Interviewer: What surface does this nanobody cover on its target, a DUF4325 domain-containing protein from unclassified Elusimicrobiota?

The target sequence is MTSSDGIKTQLKIKDLCGRSTVTRQDGKKVYRVIIKHWDKVDRIEVDFGNLTIASVSFLDEAVGQLALRYTRNEFASKIKLCRITHRDKRLLNDIITSRYRQRRKKNRI

The starting nanobody is QVQLQESGGGLVQAGGSLKLSCTASGLTFSRYAMGWFRQIARKKREFVASISSGSFLTNYLDSVKGRFIISRDDAKNTLYLQMNSLKPEDTAVYYCAAGENGYFFTSESDAAYWGQGTQVTVSS

This is the structural model for those sequences.
């Protein structure tokens, strides 16, 4: 493929999960979709619209775990968070930071 | 027998809009990822947009994102492509396709069934 014209993916979490209040298992569904598209598209817009996130476990399972699999640069180039509340974005950023620290510890030994 | 019938093509001025439709029969439409491809003269057919079963996942060629909107109406077995801010380089034959997988549809090799195509011509 020689085109500079890539593919952009939009993933609507509420429509994938079928409910507004999301669970840890819903987070795993989001993660699986992201992983399956990672090498097939240029960017994945993860749309948090119309969600109630009662637990940080959803954020970790859906997006936070990506930090254990991909570098900070790969994550930043691939993932765009859309319609996420300020509160949830702050929580997710803390989770991602923690996961990168965890990854660095494993890589030292 | 699976049939995909496109409609809504035609001639339009640059900056204009068209809405393509694709009516499907002979398949359980709601279970398929659906997509639009286009063939510009003397070039390979290229991916334009797709929408998953359940509509939770959409994919767009970067050059059309923000201008084109894919949607589906499962009750009418119909796929749509709203094309806005059309440019002369959008001139092509547009094809409707049904994917082999309900979720992943980003390339020609993912397609199981094809329509016959509808011409879109954008004049400057």
């Amino acid at each position: 493929m020689t085109s500079s014209d890539g593919i952009k993916t939009q993933l609507k979490i509420k429509d994938l999960c079928g409910r507004s209040t999301v669970t840890r298992q819903d987070g795993k569904k989001v993660y699986r979709v992201i992983i399956k598209h990672w090498d097939k598209v240029d960017r994945i817009e993860v749309d948090f619209g119309n969600l109630t996130i009662a637990s940080v476990s959803f954020l970790d399972e859906a997006v936070g775990q990506l930090a254990l699999r991909y570098t900070r640069n790969e994550f930043a180039s691939k993932i765009k968070l859309c319609r996420i509340t300020h509160r949830d974005k702050r929580l997710l950023n803390d989770i991602i930071t923690s996961r990168y620290r965890q990854r660095r510890k494993k890589n030292r030994i | 027998q699976v049939q995909l019938q496109e409609s809504g093509g035609g001639l339009v001025q640059a900056g204009g809009s068209l809405k393509l439709s694709c009516t499907a029969s002979g398949l359980t439409f709601s279970r398929y990822a659906m997509g639009w491809f286009r063939q510009i003269a003397r070039k390979k057919r290229e991916f334009v947009a797709s929408i998953s079963s359940g509509s939770f996942l959409t994919n767009y060629l970067d050059s059309v994102k923000g201008r084109f909107i894919i949607s589906r109406d499962d009750a009418k077995n119909t796929l749509y492509l709203q094309m806005n801010s059309l440019k002369p380089e959008d001139t092509a034959v547009y094809y409707c396709a049904a994917g082999e997988n309900g979720y992943f549809f980003t390339s020609e090799s993912d397609a199981a069934y094809w329509g016959q195509g509808t011409q879109v011509t954008v004049s400057s």

Designer: It covers a strand near the target's N-terminus and the neighboring helices. The binder's CDR2 and adjoining framework pair backbone to backbone with target G6, K8, Q10 and K12, while CDR3 reaches target K36 and H37. All structures and outcomes here are computed, not measured. Numbering is sequential along each chain, with no antibody scheme, and every swap is in the binder.

Interviewer: How does the mutant L57E/T106A fare?

Designer: It is a far poorer predicted binder. In CDR2, L57 rests against target L11, V33 and H37, and in CDR3, T106 against target I7. The mutant has no reliable pose, though a charge on that largely hydrophobic patch is plausibly costly.

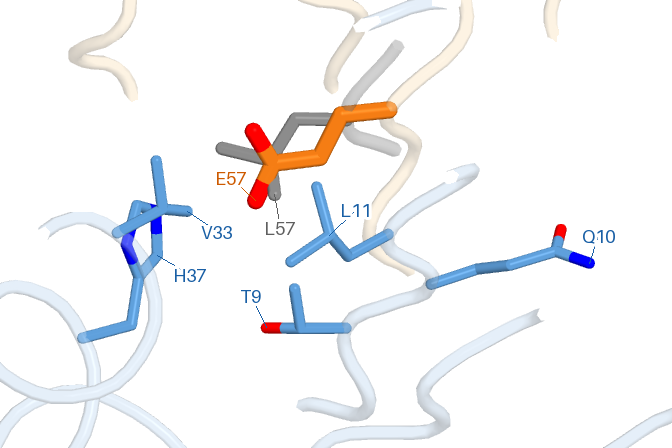
L57E is overlaid on the earlier pose near target L11, V33 and H37, with the old side chain gray, the new one orange and target residues blue. Only one of the repeated predictions is pictured each time, with dashes for its possible hydrogen bonds; a bond that most other predictions lack is treated as absent in the text.

Interviewer: What about G54R/F104D?

Designer: That is predicted to boost binding and becomes the best design so far. F104 lies against target K36 and H37, whereas D104 hydrogen-bonds to H37 and forms a salt bridge with target K40. An acid seems suited to this basic helix. R54, in CDR2, only grazes target D15 and L16 here, but either swap could contribute.

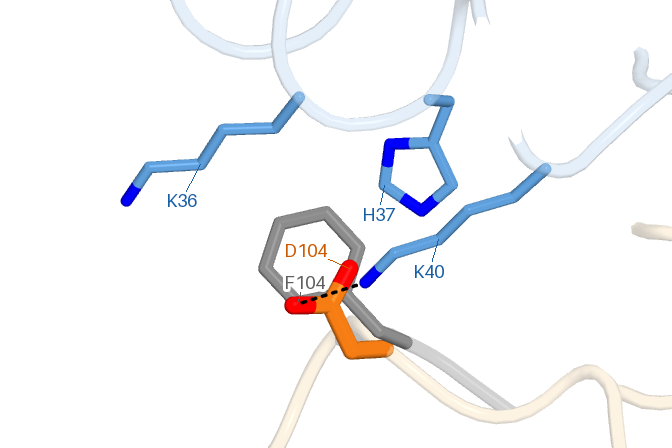
F104D is shown with target K36, H37 and K40.

Interviewer: Building on that, L57H/Y103L?

Designer: It is far inferior by the score, and no dependable pose emerges. Y103 only skims target K36 and H37, so I suspect the polar histidine, which replaces leucine against target T9, L11, V33 and H37.

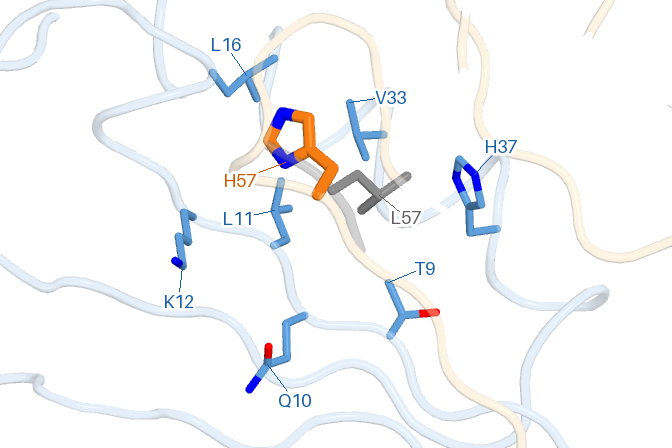
L57H is overlaid on the earlier pose near target T9, L11, V33 and H37.

Interviewer: And Y103I/F105L, both in CDR3?

Designer: The pair is predicted to be beneficial, so it joins G54R/F104D in the best design so far. The contacts don't explain why: I103 just brushes target H37, and neither residue at 105 touches the target consistently.

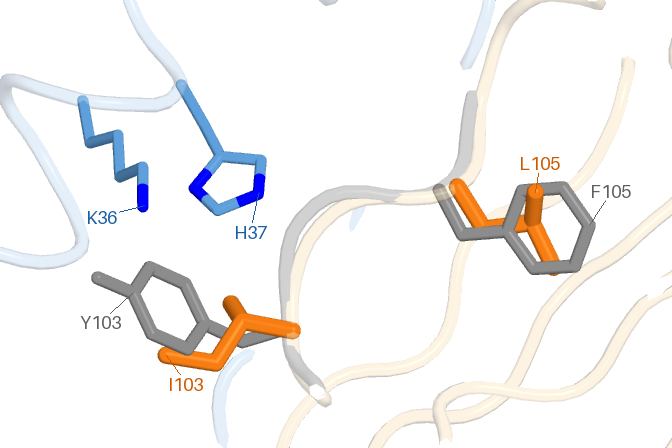
Y103I and F105L are shown with target K36 and H37.

Interviewer: What happens on reverting with R54G/D104F?

Designer: That is predicted to diminish binding. In the best design so far, R54 hydrogen-bonds to the backbone of target D15 and L16, while D104 makes salt bridges with target K36 and K40. Glycine and phenylalanine lose these, although the ring leans on target H37 and K40. Either loss could matter.

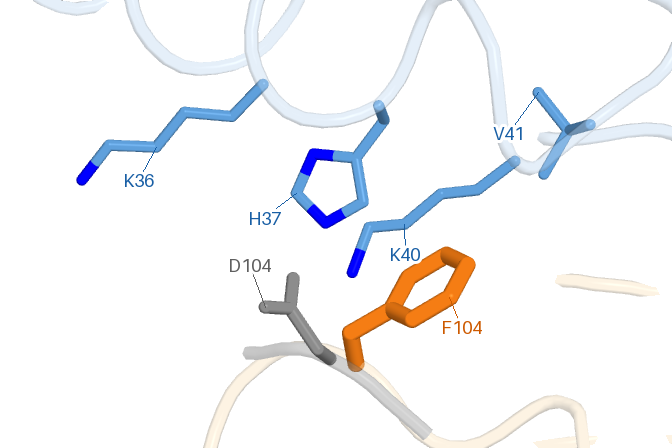
D104F is shown with target K36, H37, K40 and V41.

Interviewer: How about L57P/T106Y?

Designer: It is predicted to be strongly deleterious. P57 keeps leucine's partners, and Y106 leaves target I7 for H37, K40 and V41. However, binder R54 loses its hydrogen bonds, as does the backbone of binder F56 with target K12. Proline may distort CDR2, or tyrosine may shift the binder.

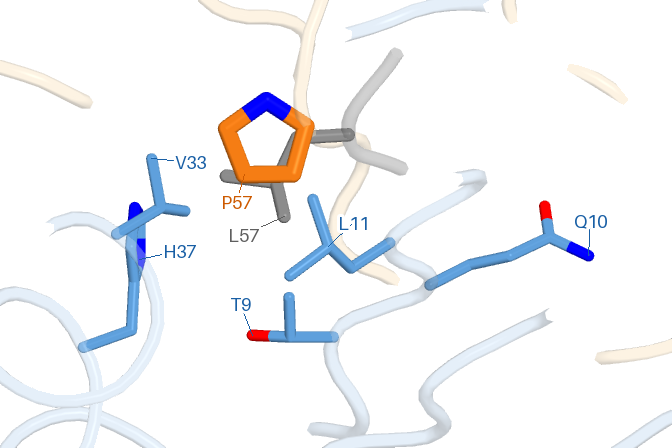
L57P is shown with target T9, L11, V33 and H37.

Interviewer: What does S55E/L57Y do?

Designer: It makes a much poorer predicted binder. E55 gives up serine's glancing contact with target K12 and D15. Y57 still reaches target L11, V33 and H37, but the same bonds from binder R54 and F56 disappear. Perhaps the larger ring pushes CDR2 away.

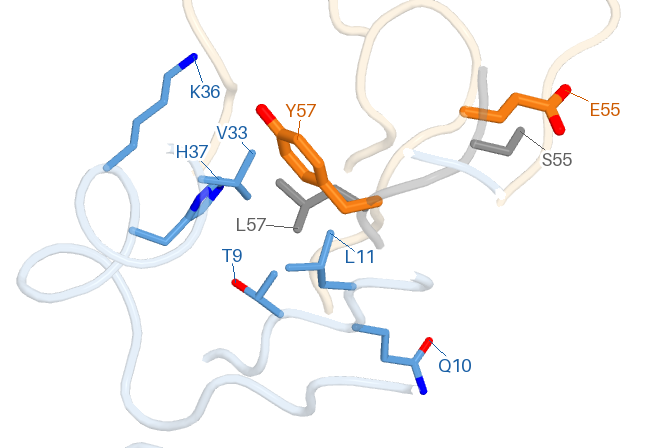
L57Y and S55E are shown with target L11, V33, K36 and H37.

Interviewer: And S55D/N59S?

Designer: This mutant is predicted to be neutral and isn't kept. D55 grazes target K12 and D15 just as serine does. At 59, also in CDR2, serine preserves asparagine's hydrogen bond to target T9 but loses contact with target I7, which seems dispensable for this position.

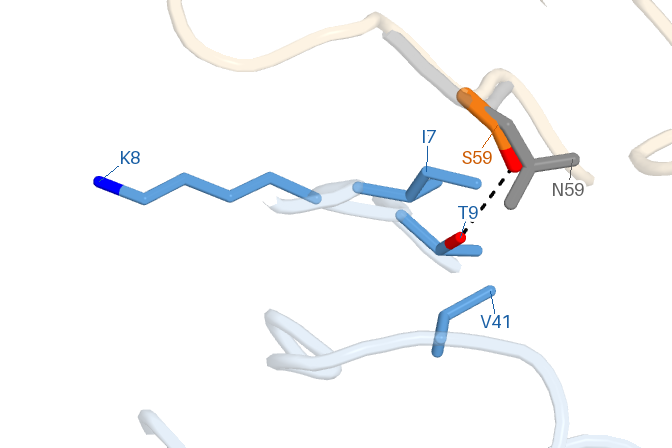
N59S is shown with target I7, K8, T9 and V41.

Interviewer: Where does D104W/D110E land?

Designer: It is inferior by the score. W104 covers target H37, K40 and V41 but cannot form salt bridges, and binder L57 and N59 lose some packing. Position 110, in CDR3, has no stable contact either way, so tryptophan is the likelier cause.

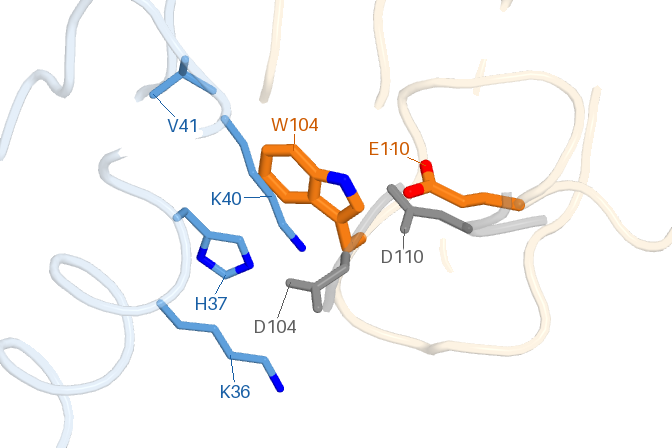
D104W and D110E are shown with target K36, H37, K40 and V41.

Interviewer: What of D104H/D110Q?

Designer: That is also predicted to diminish binding. H104 retains a hydrogen bond to target H37 but no salt bridges, and Q110 merely brushes target K40. The hydrogen bond apparently cannot substitute for negative charge.

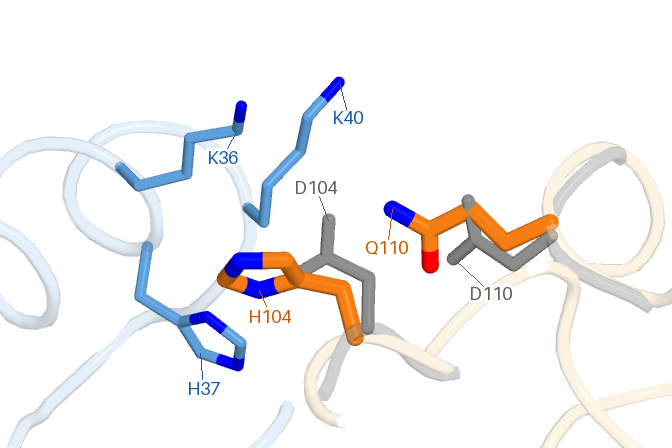
D104H and D110Q are shown with target K36, H37 and K40.

Interviewer: How does R54G/I103Y compare?

Designer: It is far inferior by the score. Glycine cannot reproduce arginine's bonds to the backbone of target D15 and L16, and Y103 only skims target K36 and H37. Both mutants with R54G decline, which suggests that arginine helps, but the contacts don't explain the larger drop here.

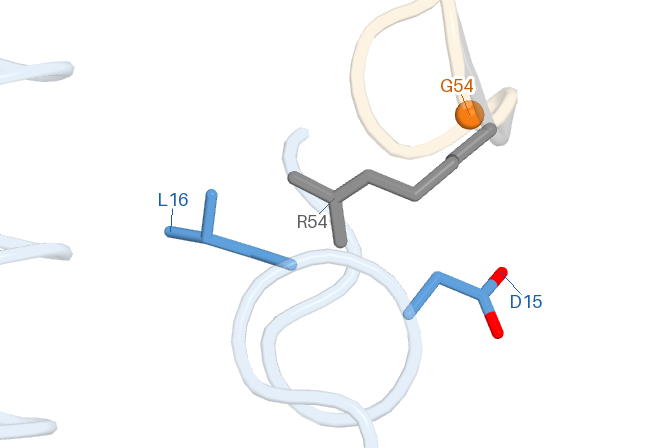
R54G is shown with target D15 and L16.

Interviewer: And F56I/D104Y?

Designer: Those swaps are predicted to diminish binding sharply. I56 still sits against target D15 and L16, but its backbone bond to target K12 goes, along with the bonds from binder R54. Y104 trades salt bridges for packing on target H37 and K40. Both regions probably suffer.

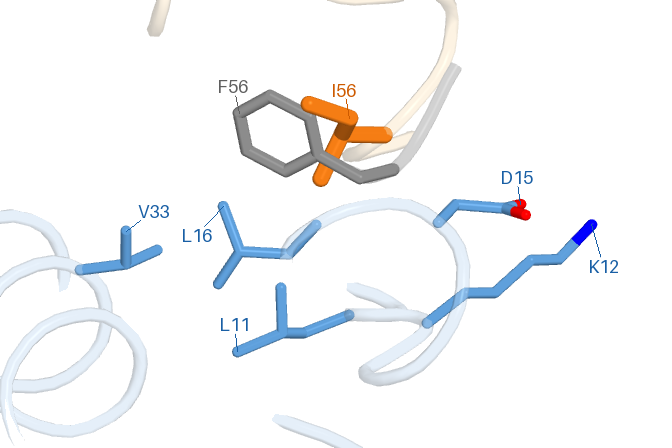
F56I is shown with target K12, D15 and L16.

Interviewer: What about the conservative pair F56Y/N59Q?

Designer: It is a poorer predicted binder. Y56 keeps its contacts with target K12, D15 and L16, and Q59 keeps those with target I7 and T9. The contacts offer no clear reason, though both side chains are larger.

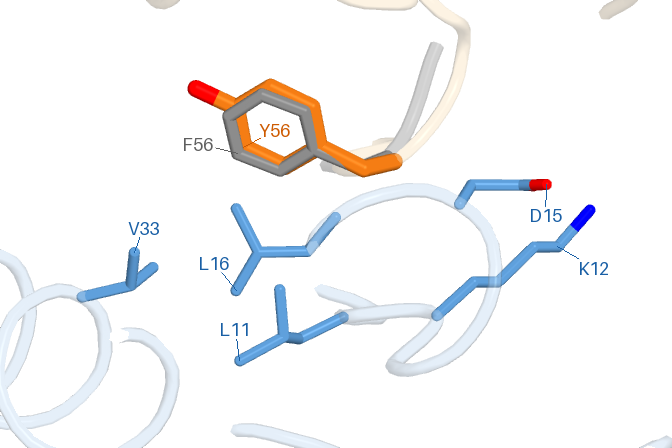
F56Y is shown with target K12, D15 and L16.

Interviewer: How does L57I/T106A do?

Designer: It is predicted to be highly deleterious. I57 touches target T9 and H37 but loses L11 and V33, A106 hardly reaches target I7, and binder R54 loses its bond to target L16. Isoleucine's shape may fit badly, but T106A accompanies L57E too and could contribute to both declines.

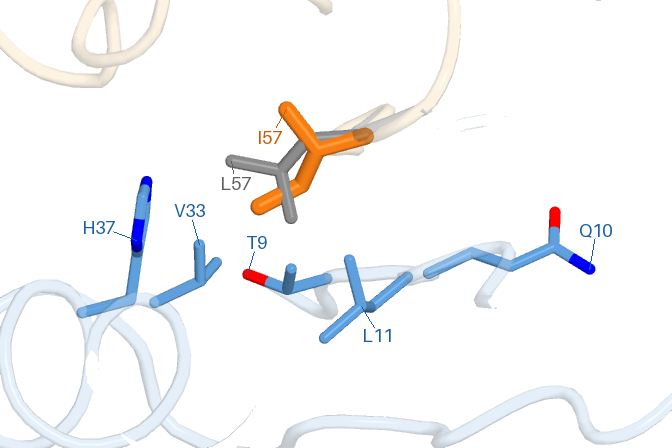
L57I is shown with target T9, L11, V33 and H37.

Interviewer: And N59Y/I103T?

Designer: By the score it is far inferior, and its pose is too uncertain to read. N59 lies against target I7 and T9, where tyrosine may be too bulky. I103 has little contact to lose, but threonine could still affect CDR3.

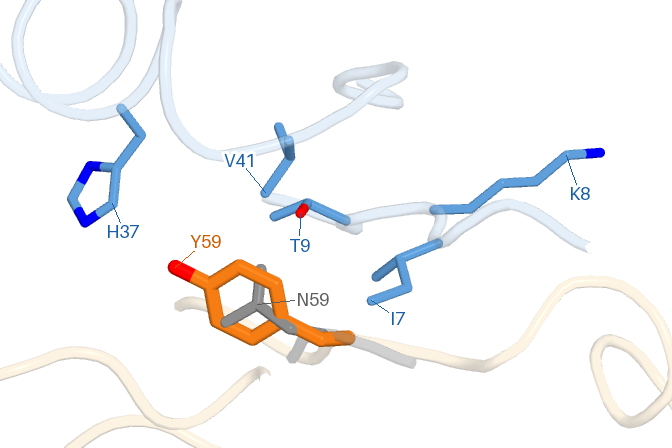
N59Y is overlaid on the earlier pose near target I7, T9 and H37.

Interviewer: What does L57V/N59S give?

Designer: A better predicted binder, which becomes the best design so far. V57 keeps target L11 and H37 while releasing T9 and V33, and S59 keeps the hydrogen bond to T9. Binder I103 now rests on target K36, and binder D104 packs against target H37 and K40, though without its hydrogen bond to H37. Smaller side chains may let CDR3 settle differently. N59S is neutral alongside S55D, which points toward valine or the combination without proving either.

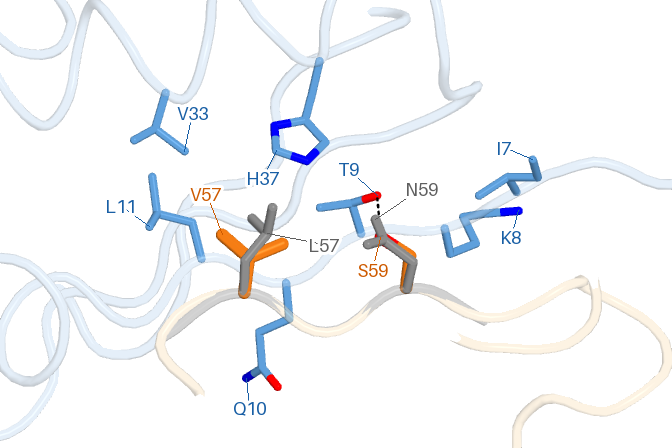
L57V and N59S are shown with target T9, L11, V33 and H37.

Interviewer: From there, S59Q/T106Y?

Designer: That is predicted to diminish binding greatly. Q59 reaches target I7 but loses the hydrogen bond to T9. Y106 packs on target K40 and V41, which threonine only grazes, and hydrogen-bonds to H37. Meanwhile, binder I103 and D104 lose packing, and binder R54 its bond to target D15. The added bulk may displace these neighbors.

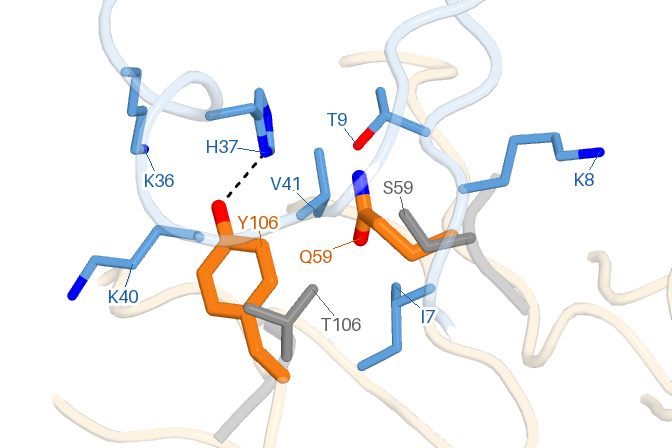
S59Q and T106Y are shown with target I7, T9, H37, K40 and V41.

Interviewer: How about N101R/D104N?

Designer: It is predicted to be deleterious. In CDR3, R101 loses asparagine's faint contact with target K36. N104 has nearly aspartate's shape but no charge, and the salt bridges to target K36 and K40 vanish. That suggests charge matters, although arginine near these lysines could hurt too.

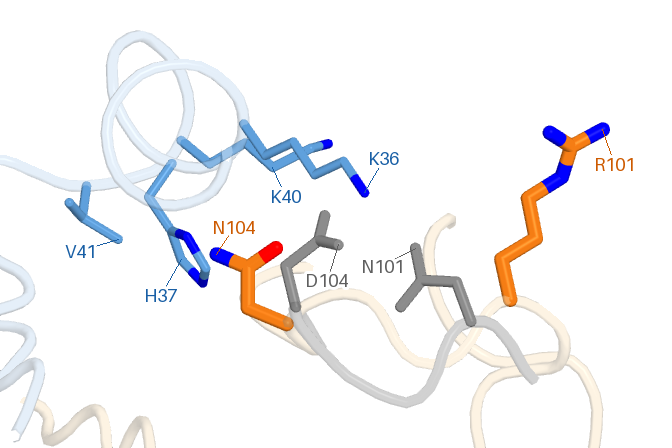
D104N and N101R are shown with target K36, H37 and K40.

Interviewer: And T106L/D110Q?

Designer: Predicted binding is essentially unchanged, so neither swap is kept. L106 gains packing against target H37, K40 and V41, while Q110 loses the salt bridge that D110 now makes with K40. The effects may cancel, or both may be small.

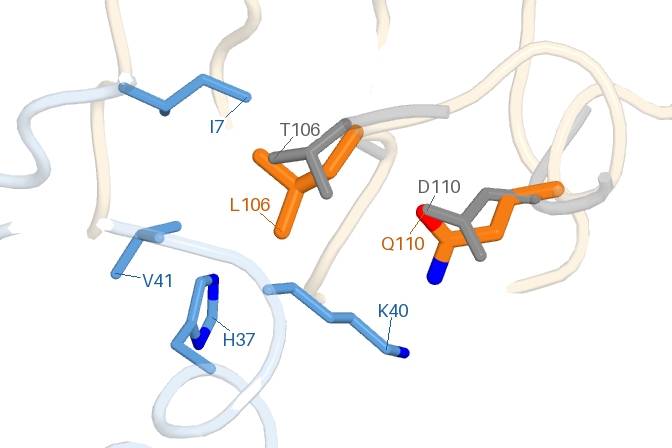
T106L and D110Q are shown with target I7, H37, K40 and V41.

Interviewer: Which design is best overall?

Designer: The one carrying G54R/L57V/N59S/Y103I/F104D/F105L. It is a far better predicted binder than the start, and its interface is modelled with confidence.

Its sequence is QVQLQESGGGLVQAGGSLKLSCTASGLTFSRYAMGWFRQIARKKREFVASISSRSFVTSYLDSVKGRFIISRDDAKNTLYLQMNSLKPEDTAVYYCAAGENGIDLTSESDAAYWGQGTQVTVSS

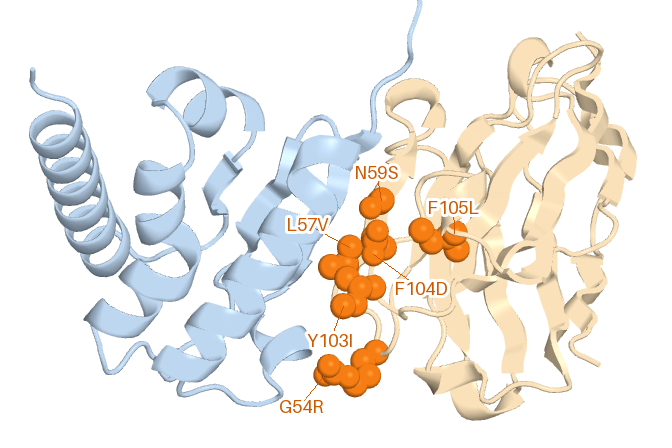
The final complex is shown with the target pale blue, the binder pale orange and side chains that differ from the start as orange spheres.

Interviewer: So what does this target want from a binder?

Designer: The predictions favor keeping the backbone pairing of binder F56, T58, Y60 and D62 with target K12, Q10, K8 and G6. The framework supports it, with binder F47 against target I7 and salt bridges from binder D62 and K65 to target K8 and E45.

In CDR2, they favor arginine at 54 to bond with the backbone of target D15 and L16, and phenylalanine at 56 to pack against those residues. Position 57 does best with compact, hydrophobic valine against target L11 and H37, paired with a small hydrogen-bonding residue at 59 for target T9. In CDR3, they favor aspartate at 104 facing target K36 and K40, and isoleucine at 103 against target V33 and K36, accompanied by leucine at 105.

They disfavor charge, rings and even isoleucine at 57, larger residues at 59, loss of the acid at 104, and alanine or tyrosine at 106. Because every mutant pairs two swaps, these preferences for single positions remain inferences.